Q: What are the starting sequences?

A: The target is bacterial holo-[acyl-carrier-protein] synthase: MEIGTDIIEISRIDYLRGKYPKFCSRIFTSREIAYCEQKKYPSQHYAARFAAKESILKALGKEDIGSIPFKDLEIINGPSGKPEVYFYGKARALIQKKGIKEIKVSLSHSKNYAIAIAQIW

The binder is a nanobody, numbered sequentially along its chain: QVQLQESGGGLVQAGGSLRLSCTYSGQTSSILVLGWFRQAPGKERETVATISRFGDDTQYADAVKGRFTISRDNAKDTVYLEMNSLKPEDTAVYYCASAVRKSGRGSKFNWGQGTQVTVSS

Computed backbone of the complex, before any changes:
Amino acid sequence: MEIGTDIIEISRIDYLRGKYPKFCSRIFTSREIAYCEQKKYPSQHYAARFAAKESILKALGKEDIGSIPFKDLEIINGPSGKPEVYFYGKARALIQKKGIKEIKVSLSHSKNYAIAIAQIW
Amino acid sequence: QVQLQESGGGLVQAGGSLRLSCTYSGQTSSILVLGWFRQAPGKERETVATISRFGDDTQYADAVKGRFTISRDNAKDTVYLEMNSLKPEDTAVYYCASAVRKSGRGSKFNWGQGTQVTVSS
């Protein structure tokens, strides 16, 4: 079992999202963008998902995450509001190669920060 | 602003097919993503399918994978949802929506009026 965590300032995500037209499309899937942009305050939801992707990559280990794009990871809330993780492309191949059976994430945010934790086994 | 108008809903028997269309107009160069959403009676609106601005990123809800296809025709400013192997649980009002990037840092999410799809057993 491996664990990863990350914390990020929401204002950093807010700044990048506002300043650079391609920021969101490079980091987030179309489904994640649609989810976040429906929220009253999109930046905290983007920040939490960014932190979740960082947490997952940390849990996978630095030598194994080489050139995995953030868009290969997708965090979407299921019907109960529980976050679920989907893998595509290079990330999916790595998950299969390593024989990973389960990945869970938890997300939270305050006014100024978003945090995530990821567990894999 | 982006305006959206859905069409193509109706009554169809289980196992049948429908194609929904959504024309969009206004500041369409600002579109980040387009999507189809649905709301069944007494349930919350859920994501069905999303597509990126250039069509290179499509995502689907698990319940519709392999049966539904989202696509867009940029020459006609139209996004489609091809629905095959329809089931009674697909009965819902279907909405087209877009997330747009505005001047500055904000994004805006715009909804169409909705079109009813009814699948009889």

All structures and outcomes here are a model's predictions, plausible but untested by experiment.

Q: Where does the nanobody sit?

A: Mainly against a target helix bearing Ser30, Arg31, Ile33, Ala34, Glu37 and Gln38. The binder's CDR2 loop meets the start of this helix, CDR1 the middle and CDR3 the far end.

Q: What does Phe54Asp do?

A: Binder Phe54, in CDR2, has no stable contact with the target. The candidate ranks better and becomes the baseline. Asp54 finds no partner either, and binder Gln59 stops resting against target Tyr88, so the contacts do not explain the gain.

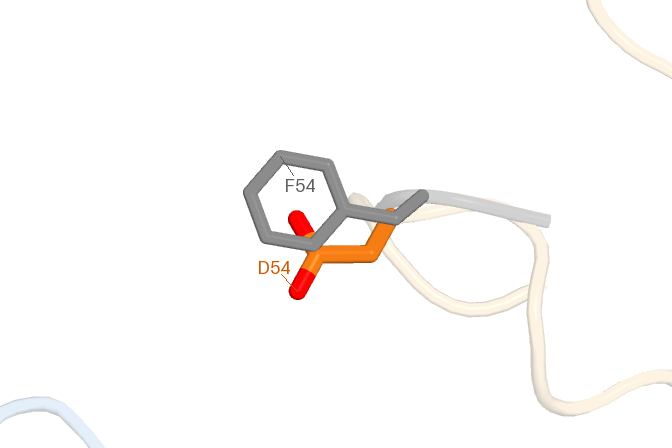
Phe54Asp is shown with the old side chain gray and the new one orange; target residues, blue in close-ups, are too distant to appear here. Here and below, any dashes link polar atoms that lie close in one sampled model; the text goes by what most predictions agree on, which may be fewer bonds.

Q: And Leu32Ser + Ser107Arg + Phe109Glu?

A: Binder Leu32 lies against target Ile33 and Glu37. Binder Ser107 hydrogen-bonds to Glu37 and touches target Pro42, while binder Phe109 covers target Ala34, Glu37 and Gln38. The combination is predicted to be strongly deleterious, with no reliable placement. Lost hydrophobic packing and a negative charge near Glu37 may both contribute.

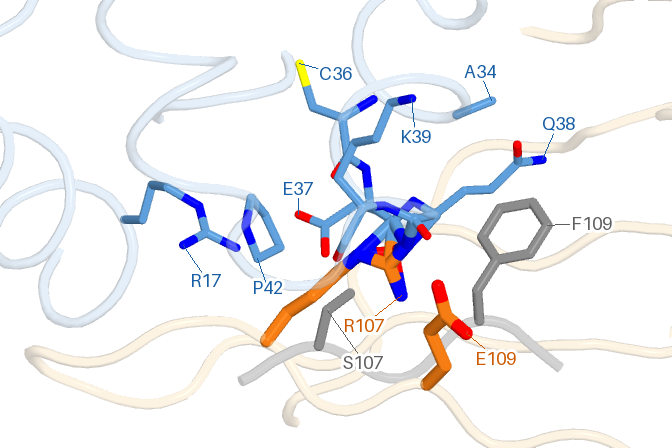
Ser107Arg + Phe109Glu appear with target Ala34, Glu37, Gln38 and Pro42.

Q: What about Gln59Asp?

A: In CDR2, Gln59 rests on target Thr29 and Arg31 and hydrogen-bonds to target Tyr88. This candidate ranks far worse, and the model cannot settle on a complex. Aspartate is shorter and lacks the amide donor, and its charge may be unwelcome near target Glu74.

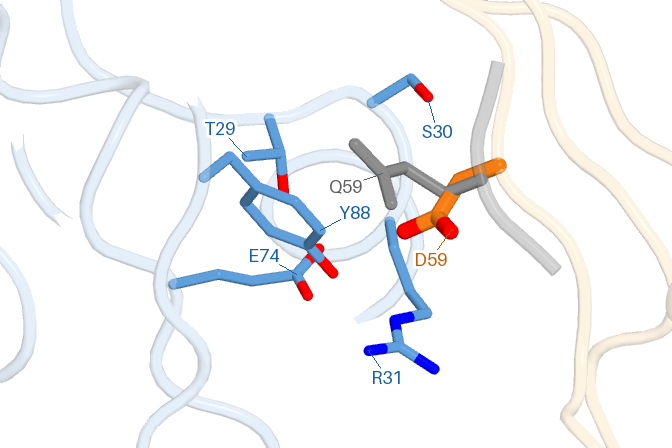
Gln59Asp is drawn among target Thr29, Arg31, Glu74 and Tyr88.

Q: How does Gln59Gly + Gly106Ser + Phe109Leu fare?

A: Binder Gln59 and Phe109 have the contacts just described, and Gly106 in CDR3 grazes target Arg17, Lys40 and Pro42. The set is predicted to be roughly neutral, so the baseline stays. Gly59 and Ser106 only brush the target, while Leu109 still lies against Glu37 and Gln38. Binder Leu32, Val33 and Trp111 lose some packing. Leucine seems a passable hydrophobic substitute, and the tolerance of glycine suggests that Gln59Asp suffers more from adding aspartate than from removing glutamine.

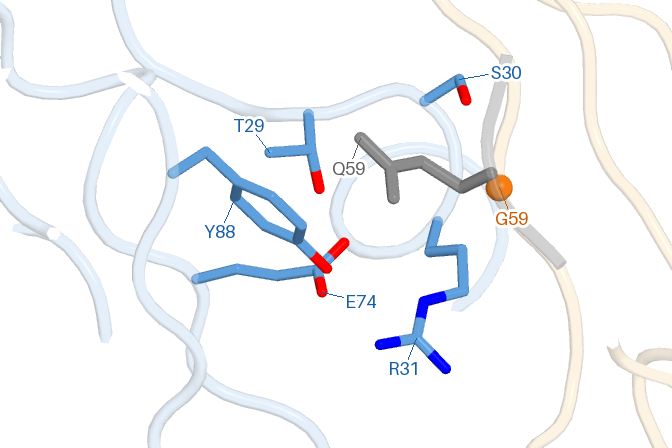
Gln59Gly is shown near target Thr29, Ser30, Arg31 and Tyr88.

Q: What happens with Phe109Ser alone?

A: It removes the CDR3 ring spanning target Ala34, Glu37 and Gln38. The result is expected to be a much weaker binder, with no dependable position on the target. Serine is probably too small and polar to cover the alanine and the carbon stems of its neighbors.

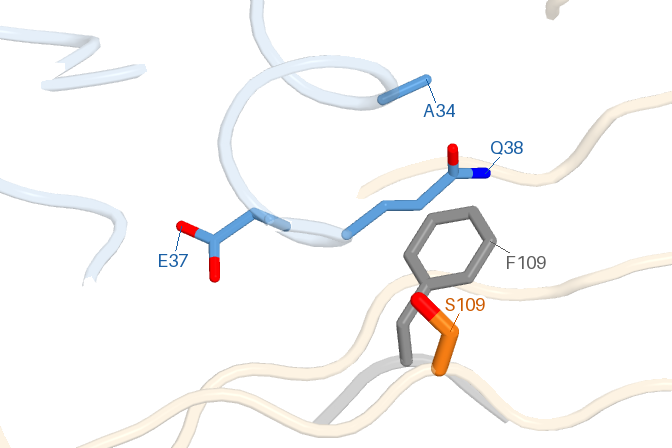
Phe109Ser faces target Ala34, Glu37 and Gln38.

Q: And Ser52Leu + Ser107Gly + Phe109Tyr?

A: Ser52 in CDR2 skims target Ser30, while binder Ser107 and Phe109 both engage target Glu37. By the model, this candidate is far less likely to bind, and its placement is uncertain. Crowding by leucine, a lost serine hydrogen bond or tyrosine's added hydroxyl could each be responsible.

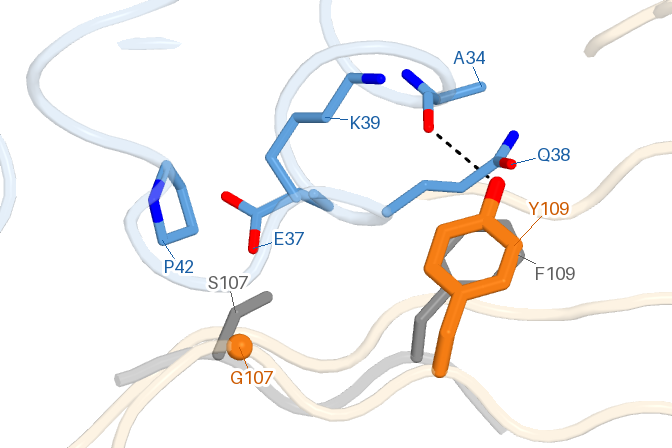
Ser107Gly + Phe109Tyr are shown beside target Ala34, Glu37, Gln38 and Pro42.

Q: What comes of Ser52Gly + Val100Ser + Arg101Asp?

A: Binder Ser52 lightly touches target Ser30. In CDR3, Val100 has no lasting contact, while Arg101 hydrogen-bonds to the backbone of target Gly18 and leans on target Pro21. The substitutions are predicted to be beneficial, and all enter the baseline.

Gly52 still skims Ser30, Ser100 grazes target Glu37, and Asp101 has no stable partner. Binder Lys102 now forms a salt bridge with target Asp14, hydrogen-bonds to its backbone and lies along target Arg17, although binder Asp57 and Ser107 give up some contacts. A rearranged CDR3 may explain the gain, but no single substitution can take the credit.

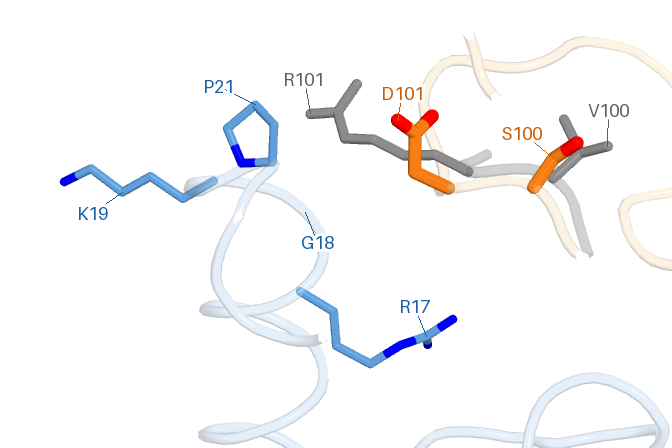
Val100Ser + Arg101Asp appear with target Arg17, Gly18, Lys19 and Pro21.

Q: What does Val33Arg do?

A: Val33 in CDR1 nestles against target Ser30, Ile33 and Ala34. The candidate ranks far below the baseline and yields no trustworthy complex. A long, charged side chain probably cannot fit this close, largely nonpolar spot.

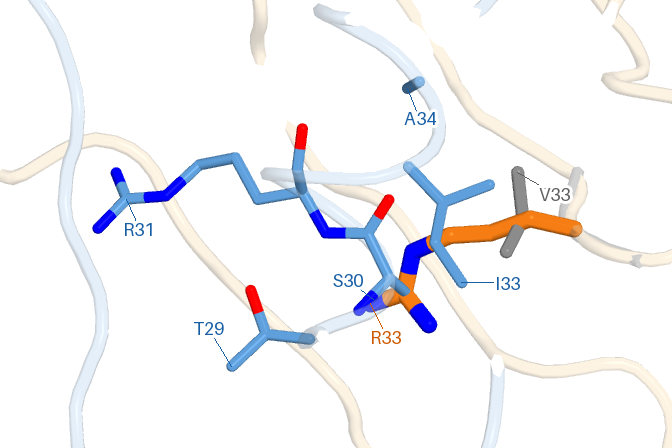
Val33Arg is overlaid on the baseline's pose near target Ser30, Ile33 and Ala34.

Q: How about Val33Ala + Arg53Phe + Asp54Phe?

A: Binder Val33 occupies that same spot, while Arg53 and Asp54 in CDR2 make no consistent contact. This candidate is expected to be a stronger binder and becomes the baseline, restoring the original Phe54.

Ala33 keeps target Ser30 and Ile33, and Phe53 has no stable partner. Target Lys22 now meets binder Phe54 and Leu32 and hydrogen-bonds to the backbone of binder Ser29. The backbone of binder Ile51 bonds to target Ser30, as binder Asp57 loses contacts there. The smaller alanine may let the loops settle differently, though this candidate alone cannot show that.

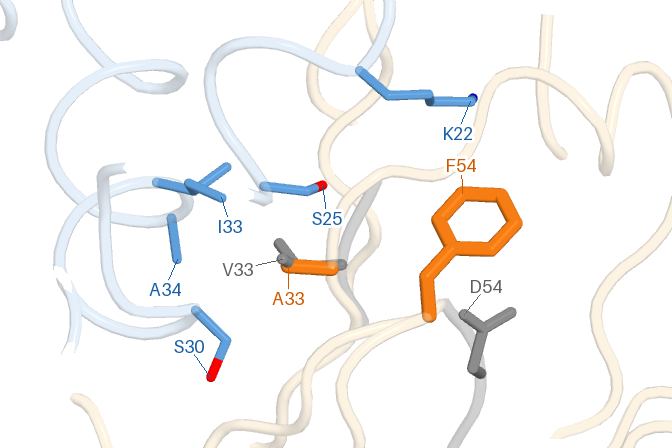
Val33Ala + Asp54Phe are drawn with target Lys22, Ser30, Ile33 and Ala34.

Q: And Gly52Thr?

A: Binder Gly52 makes only glancing contact with target Ser30. The substitution is predicted to be highly deleterious, leaving the nanobody without a convincing position. Serine is accommodated in earlier baselines, so threonine's branch may crowd the present arrangement or strain the loop.

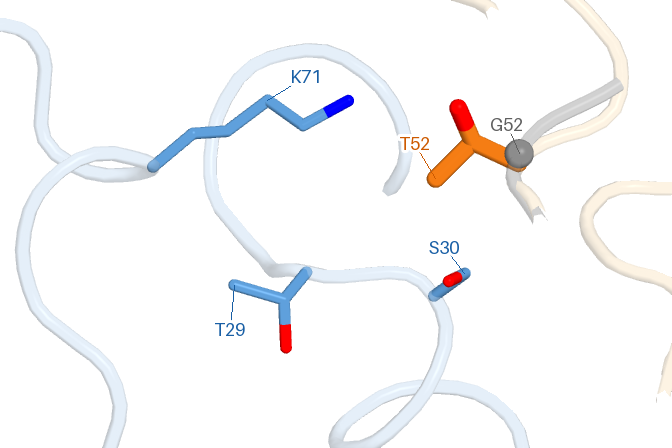
Gly52Thr is superimposed on the baseline's pose beside target Thr29, Ser30 and Lys71.

Q: What does Ala33Val do?

A: Binder Ala33 sits against target Ser30 and Ile33. Restoring valine ranks far worse. It touches the same residues, and binder Asp62 gains a hydrogen bond to target Tyr86. However, binder Ser29 and Leu32 lose target Lys22, and binder Ile51 loses its backbone bond to target Ser30. This isolates alanine's value in the baseline: its small size apparently allows the neighboring contacts to form.

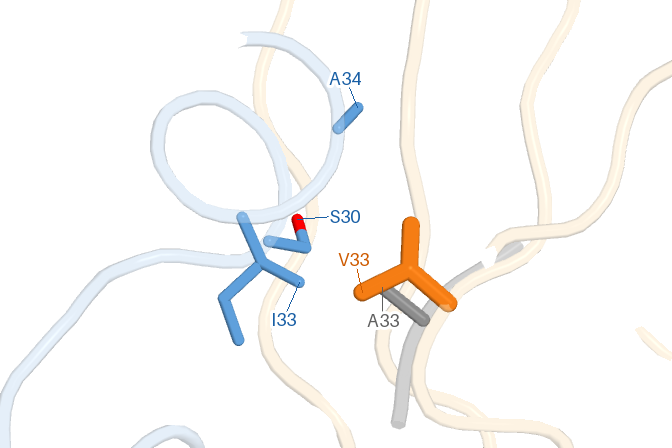
Ala33Val is shown against target Ser30, Ile33 and Ala34.

Q: What about Thr50Pro?

A: Thr50 in CDR2 fits against target Ser30 and Arg31, hydrogen-bonding to the serine and to the arginine's backbone. The model finds this candidate much less likely to bind and cannot place it reliably. Proline removes the hydroxyl and may also distort the binder's strand.

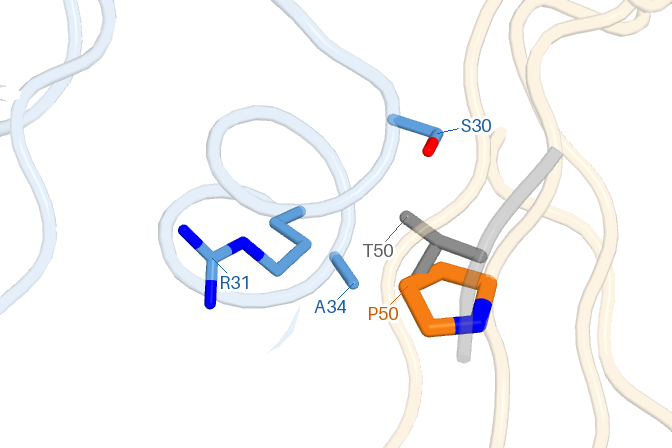
Thr50Pro appears next to target Ser30, Arg31 and Ala34.

Q: How does Ser30Leu + Thr50Glu + Phe109Tyr compare?

A: The binder's own Ser30, in CDR1, grazes target Lys22, while its Thr50 and Phe109 hold opposite ends of the helix. The candidate ranks much worse. The nanobody adopts a different pose, with Leu30 against target Ile8, Arg12, Ile13 and Phe50, and neither Glu50 nor Tyr109 steadily engaged. Losing threonine's hydrogen bonds may release the helix while leucine favors another hydrophobic patch, but the effects cannot be separated.

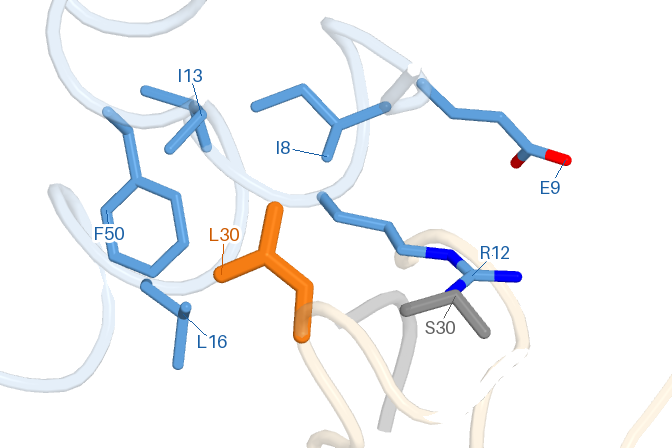
Ser30Leu is shown in an overlay with target Ile8, Arg12, Ile13 and Phe50.

Q: And Ser29Tyr + Ile31His + Phe109Lys?

A: In CDR1, Ser29 bonds through its backbone to target Lys22, which binder Ile31 just brushes. Binder Phe109 still covers target Ala34, Glu37 and Gln38. A far weaker binder is expected, and no clear arrangement emerges. Losing the ring is a plausible cause, given Phe109Ser, though the CDR1 substitutions may contribute.

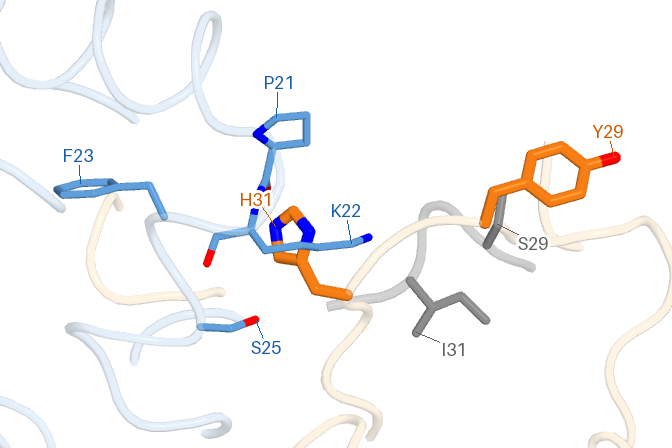
Ser29Tyr + Ile31His are laid onto the baseline's pose near target Pro21, Lys22, Phe23 and Ser25.

Q: What happens with Ser29Asp + Ser100Asn + Phe109Thr?

A: Binder Ser29 and Phe109 have those same contacts, and binder Ser100 lightly touches target Glu37. This set is predicted to be strongly deleterious, with the complex left uncertain. Threonine probably cannot replace the ring's broad surface, but its effect is not isolated.

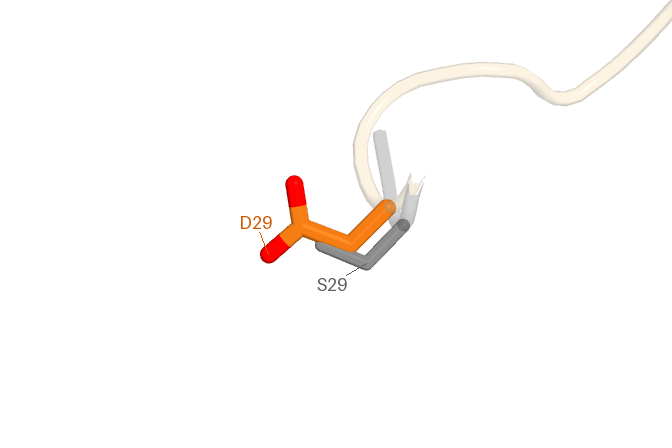
Ser29Asp is overlaid on the baseline's pose, with no target residue near enough to draw.

Q: Which design is best overall?

A: The one carrying Val33Ala + Ser52Gly + Arg53Phe + Val100Ser + Arg101Asp. It ranks far better than the start and has a confidently predicted interface: QVQLQESGGGLVQAGGSLRLSCTYSGQTSSILALGWFRQAPGKERETVATIGFFGDDTQYADAVKGRFTISRDNAKDTVYLEMNSLKPEDTAVYYCASASDKSGRGSKFNWGQGTQVTVSS

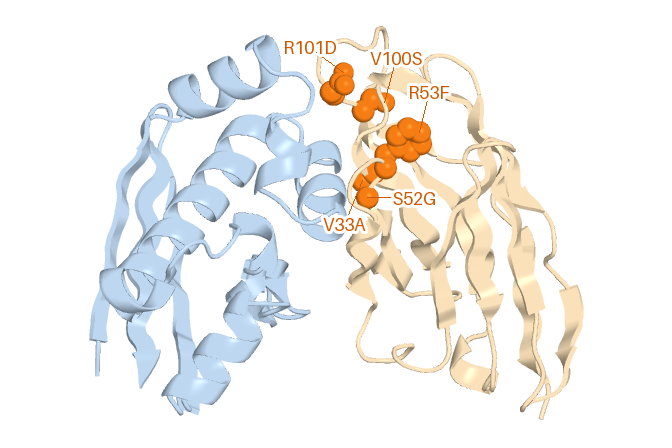
The whole complex shows the target in pale blue and the binder in pale orange, with side chains that differ from the start as orange spheres.

Q: What does this target want from a binder?

A: The predictions favor a close fit along the target helix from Ser30 to Gln38. On the binder, that means small alanine at 33, hydrogen-bonding threonine at 50, little bulk at 52 and a sizeable hydrophobic side chain at 109, with phenylalanine best supported and leucine a possible alternative.

Around that core, the best model has binder Leu32 and Phe54 against target Lys22, and salt bridges from binder Asp57, Asp101 and Lys102 to target Lys71, Lys22 and Asp14, respectively. Their individual worth remains uncertain.

The predictions disfavor arginine or a return to valine at 33, proline at 50, threonine at 52, aspartate at 59 and serine at 109. Charged residues, threonine and tyrosine at 109 also warrant caution, though they appear only alongside other substitutions.